Interviewer: The target is a UspA domain-containing protein from Cyanophyceae: MFQKILVAIDTSEIGKQVFESAITLAKATNASLMLLHVLSSEEEGSPYMPIIFSGMGYAGGDKIIENYRQEWEAFAQQGLELLKSRQQAATQAGVQAEYTQRPGTPGKTICDFAQSWEADTIVIGRRGHSGMSELFLGSVSNYVLHHATCFVLVVQ

The starting minibinder is: SIIRDEVLYYKGNPIEVIEDSPGNITGIVNPESPLSEREERHLERLLREFFSGYNVRIIIKQQ

In silico complex, binder last:
């Protein structure tokens, strides 16, 4: 039976390294990939939530909310384009890959998806302190390695 | 090794991987809390699948 690898993809600079490690692993283990992007307000580059006051006029509140929704749609589309590009690169490298995008809390969503999809391994990037130390795990990777019920490969 | 710049974890426990000789791998785990019998079997199965094609020995250290 072929192994199943879940790859946590985001728009960060380490995301390319995570993907390359997943490709190498998939070749070595004859595995297929699922590329997962979790849409979250915790993700760098995500739109800031606007402040809405309860007394704000109907027309003013509508425009603020619509702008926020449009920014989120653009951010989501950017993530889908990245996912599609990565899937195409995996196919070109001879690795079977699918992709999906899910809203939610990153760590929990990754672990829940891995369980329901029956992943054998999760590949995720380590998030260091703001450029200070590569020894510290980010909050998402720390959550995943402690809560996943399968292997977690942390790319450093 | 393909995991030199990566760290492999099982339920929060890092796994040390040593290639003793060509085709022979030892996985060493020092769990912070004892693994249940089911967890040990699961870890063993996962590690053997991860390193398919190798002779895999697994050492789970006790606290």

Where do they meet?

Designer: The binder's first strand pairs with the target's last, around Val152 to Val154, while the binder's first helix covers target Phe151. Every structure and binding change here is a computational prediction, not a measurement.

Interviewer: How would you classify histidine in place of binder Asp5, with asparagine for Phe50?

Designer: Strongly affinity-reducing, as predicted. No dependable bound arrangement emerges. Loop residue Asp5 bonds through its backbone to target Gln156, while helical Phe50 covers target Leu25 and Phe151, a greasy patch that probably suits asparagine poorly.

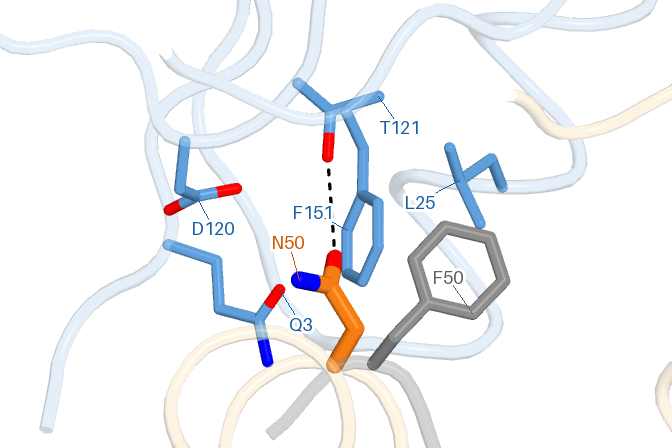
Asparagine replacing Phe50 near target Leu25 and Phe151, with the old side chain gray, the new orange and target residues blue. Throughout, dashed lines are the polar contacts of just the one model drawn; the discussion ignores those that don't recur across predictions.

Interviewer: Before I order glutamate for Asp5 and asparagine for Leu46, do they hurt binding?

Designer: Yes, predicted binding suffers. Position 5 keeps its backbone bond, and helix position 46 still meets target Phe151, though a short polar amide may cover that ring less well.

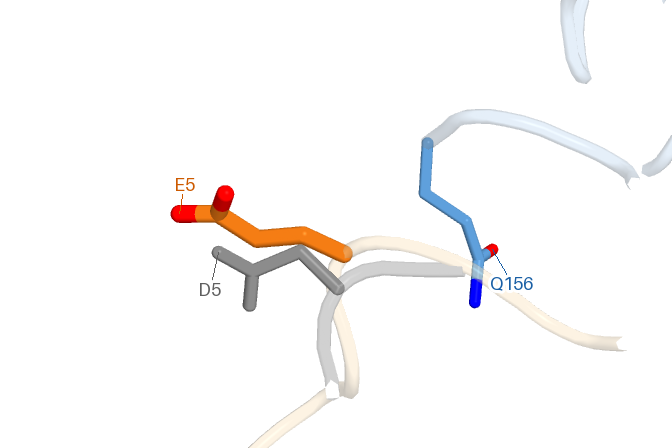
Glutamate replacing Asp5 beside target Gln156.

Interviewer: Does glutamine for Glu6, with arginine for Tyr9, enhance binding?

Designer: No, modelled binding falls sharply, and the binder's placement becomes uncertain. In the parent's strand, Glu6 hydrogen-bonds to target Ser21, and Tyr9 rests against target Leu145 and Val154. Arginine may bring charge somewhere too nonpolar.

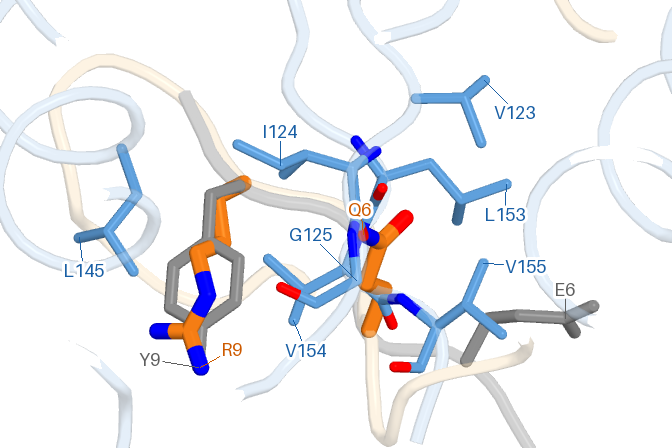
Glutamine 6 and arginine 9 overlaid on the earlier pose, near target Leu145, Leu153 and Val154.

Interviewer: Classify arginine in place of Lys11, with tyrosine for Gly12.

Designer: Predicted to be strongly affinity-reducing, with no reliable complex. In this loop, Lys11 only grazes the target, while Gly12 makes a backbone bond to target Leu145. The turn may need glycine's flexibility.

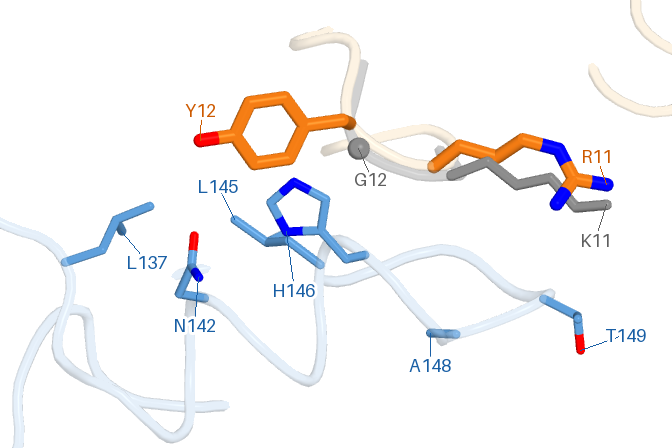
Arginine 11 and tyrosine 12 near target Leu145, Ala148 and Thr149.

Interviewer: Would alanine for Glu6 and isoleucine for Leu47 hurt?

Designer: No, they are predicted to help. Ala6 gives up the bond to target Ser21 but stays against Leu153 and Val155, plausibly better neighbours for a methyl than a charge. Helical Ile47 keeps target Phe151. Binder Ile3, Tyr10 and Phe50 gain contacts, Leu43 loses one, and binder Glu49 no longer sits by the like-charged target Asp120. This becomes the parent sequence.

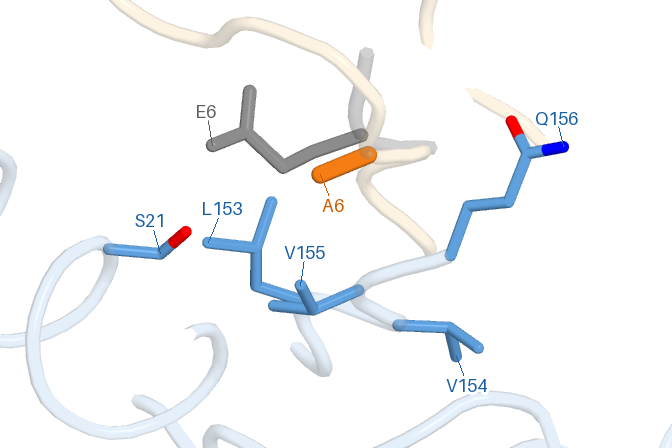
Alanine replacing Glu6 near target Ser21, Leu153 and Val155.

Interviewer: Does glycine for Ala6, with alanine for Leu8, strengthen binding?

Designer: No, expected binding drops steeply, and the docking is unresolved. Both substitutions strip carbon from the strand face covering target Phe151, Leu153 and Val155, and glycine may also loosen the strand.

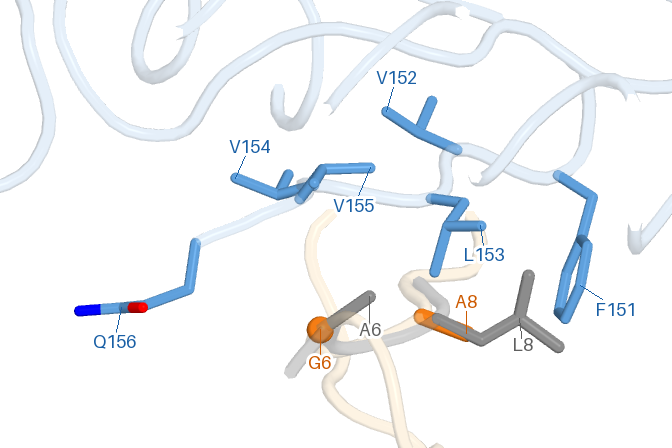
Glycine 6 and alanine 8 opposite target Phe151, Leu153 and Val155.

Interviewer: Where do you put methionine for Val7, with leucine for Phe51?

Designer: Strongly affinity-reducing in the prediction. Position 7 retains its backbone bond to target Val154, and loop position 51 has no lasting contact either way. Binder Ile3 leaves target Leu153 as Ile2 reaches target Thr24, which hardly explains so large a loss.

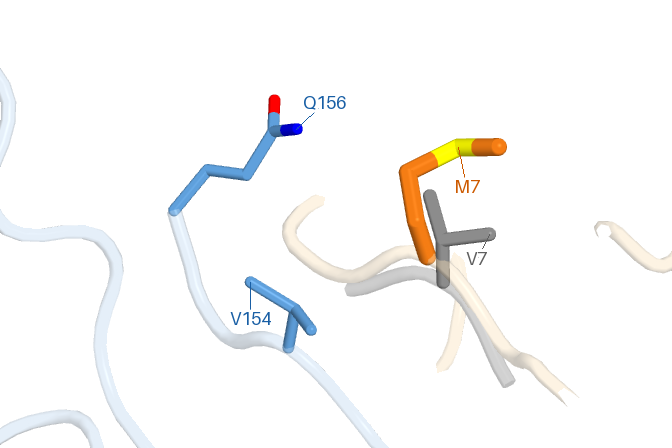
Methionine replacing Val7 near target Val154 and Gln156.

Interviewer: Before ordering alanine for Asp5 and glutamine for Tyr10, should I expect harm?

Designer: Yes, predicted binding suffers badly, leaving no trustworthy pose. Strand residue Tyr10 lies against target Cys150 and Phe151, and glutamine lacks its broad aromatic face. Losing Asp5 could matter too.

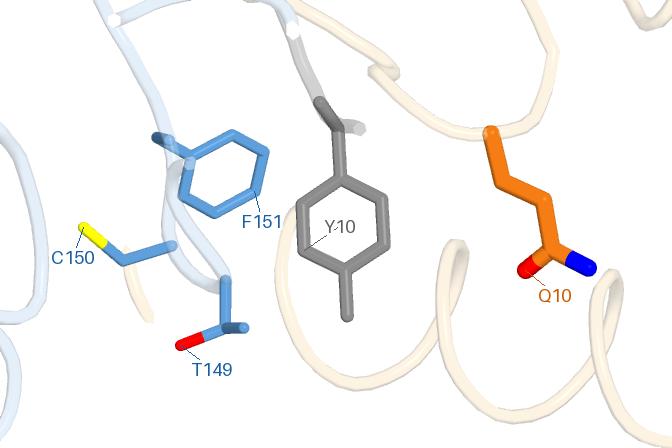
Glutamine replacing Tyr10, overlaid on the earlier pose beside target Cys150 and Phe151.

Interviewer: Is binding enhanced by phenylalanine in place of Ile3, with threonine for Val7?

Designer: Yes, computed binding improves. Phe3, in the opening loop, stays on target Leu153 and offers more nonpolar surface. Thr7 keeps the backbone bond to target Val154 and valine's strand-friendly branching. Binder Ile2 now meets target Thr24 and Leu25. Both substitutions enter the parent sequence.

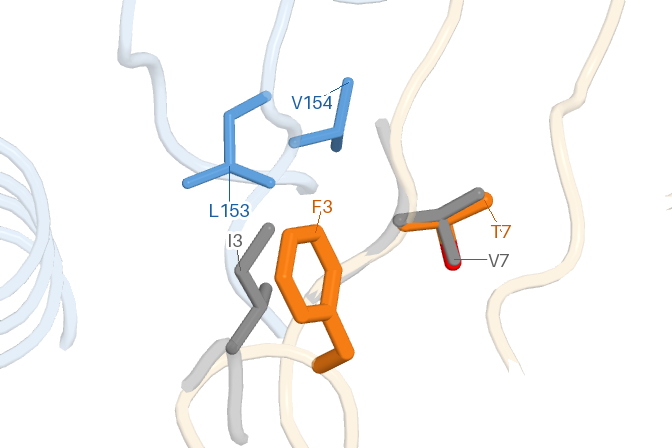
Phenylalanine 3 and threonine 7 near target Leu153 and Val154.

Interviewer: Classify phenylalanine for Leu8, with alanine for Glu49.

Designer: Affinity-reducing, by prediction. Phe8 keeps target Leu153 but trades Phe151 for Leu25, while binder Ile2 loses Leu25 and Phe3 loses Leu153, suggesting crowding. In the helix, Ala49 gives up glutamate's contact with target Phe2 and only brushes target Gln3.

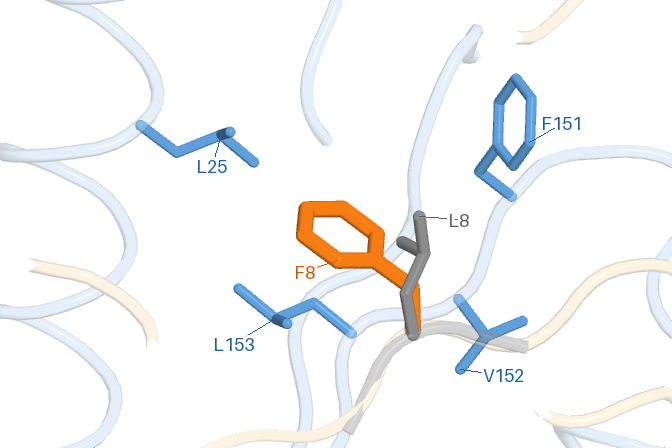
Phenylalanine replacing Leu8 among target Leu25, Phe151 and Leu153.

Interviewer: Would threonine for Ile2 and tyrosine for Phe3 cost me binding?

Designer: Yes, heavily, the model predicts. Thr2 only skims target Ser21 and Thr24, losing Leu25, and Tyr3 comes away from target Leu153. The added hydroxyls probably suit this nonpolar surface poorly.

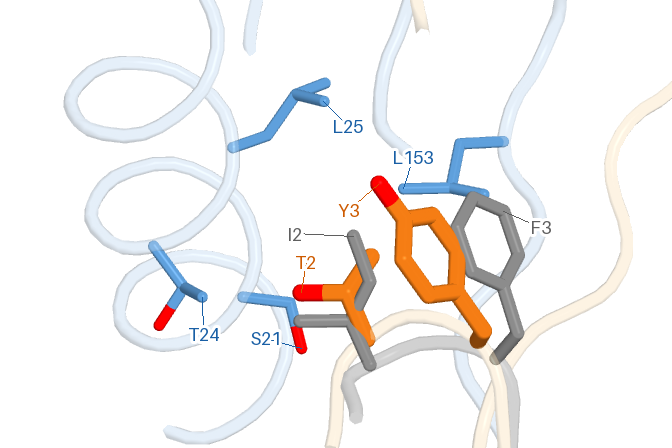
Threonine 2 and tyrosine 3 near target Thr24, Leu25 and Leu153.

Interviewer: Does glutamate for Asp5, with leucine for Ser52, enhance binding?

Designer: No, predicted binding is essentially unaltered. The backbone bond to target Gln156 persists, and loop position 52 loses only a glancing touch on target Met1. Glutamate seems tolerated, which casts suspicion on Asn46 in the earlier pairing.

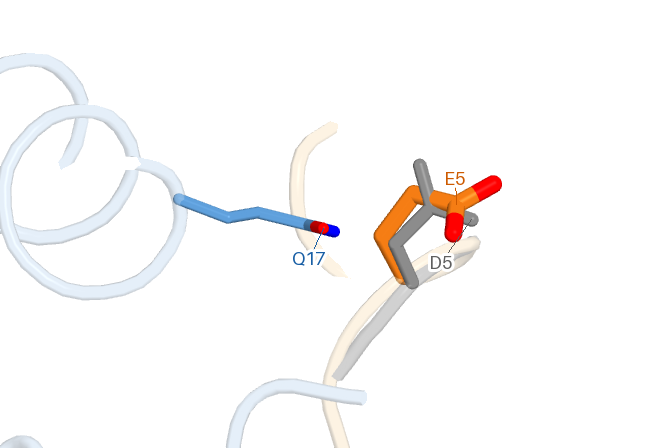
Glutamate replacing Asp5, shown with target Gln17.

Interviewer: How does serine for Ala6, with isoleucine for Thr7, classify?

Designer: As affinity-reducing in the model. Ser6 holds target Leu153 but loses Val155, perhaps because its hydroxyl is unwelcome there. Ile7 preserves the backbone bond to target Val154.

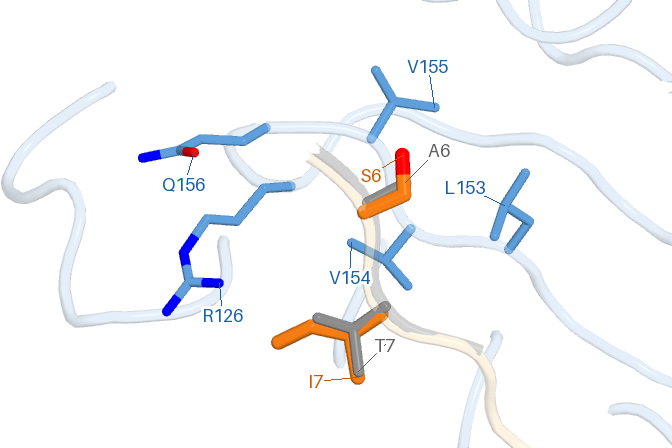
Serine 6 and isoleucine 7 near target Leu153, Val154 and Val155.

Interviewer: Before I order methionine for Phe3 and phenylalanine for Leu8, do they hurt?

Designer: Yes, predicted binding collapses, with no credible placement. Both parent residues press on target Leu153, and Leu8 also on Phe151. A ring at position 8 again accompanies a loss, so it may be too bulky.

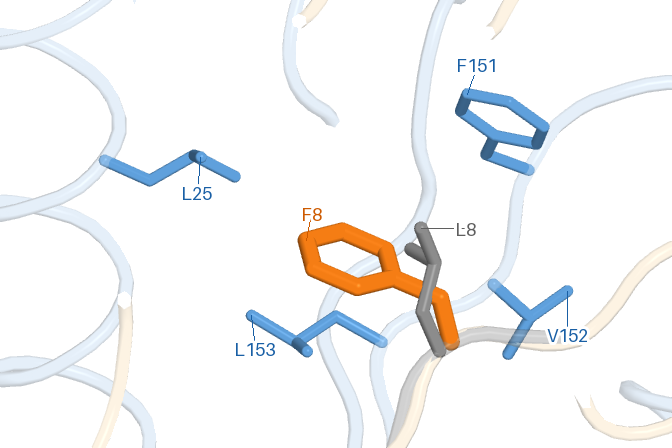
Phenylalanine replacing Leu8 near target Phe151 and Leu153.

Interviewer: Does glutamine for Asp5, with tyrosine for Leu46, improve binding?

Designer: No, it is predicted to be much weaker. The backbone bond to target Gln156 and the contact with target Phe151 both survive, so the contacts leave this unexplained.

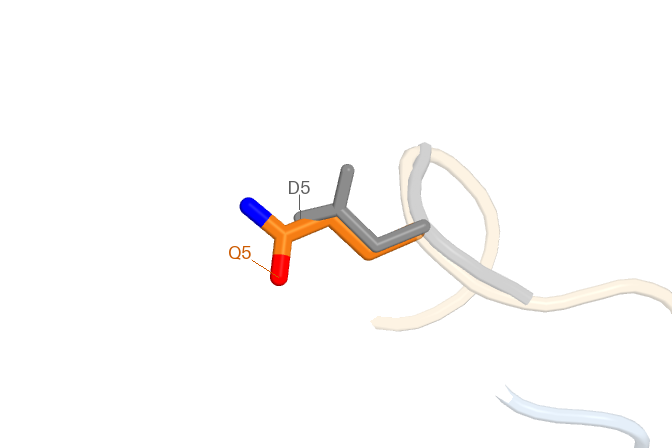
Glutamine replacing Asp5, with no target residue near enough to draw.

Interviewer: Classify lysine in place of Leu46, with leucine for Phe50.

Designer: Affinity-enhancing, as modelled. Lys46 still meets target Phe151, perhaps with its flexible hydrocarbon stem, which asparagine and tyrosine lack. Leu50 keeps Phe151 and exchanges target Phe2 and Leu25 for Gln3 and Thr29. Binder Phe3 reaches Leu25, Phe51 reaches Thr29, and Glu49 gains a backbone-mediated bond to Gln3. Binder Ile2 loses its contacts and Gly12 its backbone bond, but this mutant is carried forward.

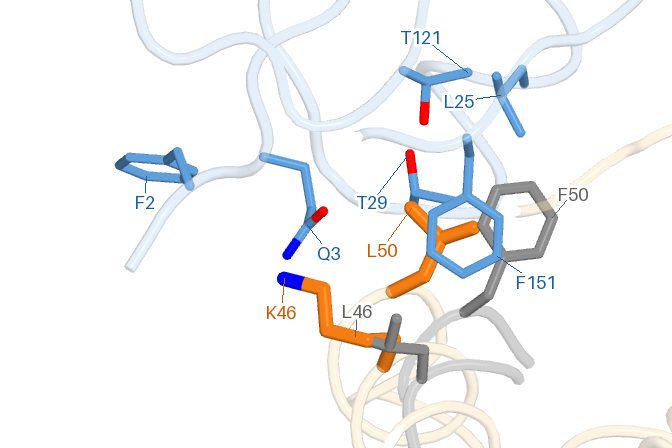
Lysine 46 and leucine 50 near target Gln3, Thr29 and Phe151.

Interviewer: Which design is best overall?

Designer: That one, predicted to bind far better than the start, with a confidently modelled interface: SIFRDATLYYKGNPIEVIEDSPGNITGIVNPESPLSEREERHLERKIRELFSGYNVRIIIKQQ

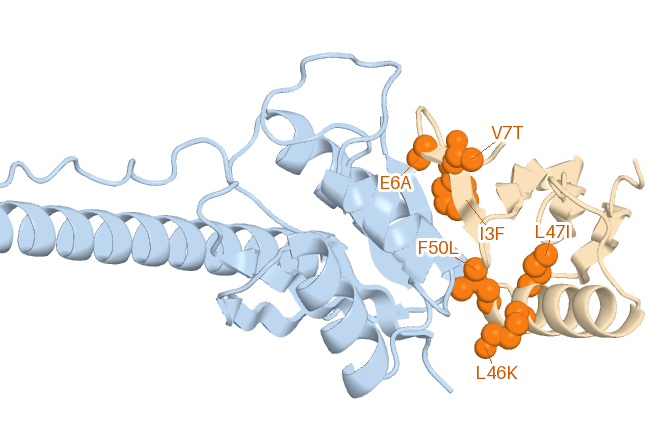
The final complex, target pale blue and binder pale orange, with side chains differing from the start as orange spheres.

Interviewer: So what does this target want?

Designer: The predictions favor a strand paired to its edge, with binder positions 5, 7 and 9 making backbone bonds to target Gln156, Val154 and Val152. Acidic residues are tolerated at 5, and small, branched threonine suits 7.

They also favor close nonpolar cover. Target Leu153 takes binder Phe3, Ala6 and Leu8. Target Phe151 is surrounded by binder Leu8, Tyr10, Ile15, Lys46, Ile47 and Leu50, while Tyr9 covers target Leu145 and Val154.

Substitutions came in pairs, so individual credit is uncertain. Still, the predictions suggest avoiding hydroxyls at binder positions 3 and 6, shrinking or enlarging Leu8, putting asparagine at 46 or 50, swapping Tyr9 or Tyr10 for nonaromatic polar residues, and adding bulk at Gly12.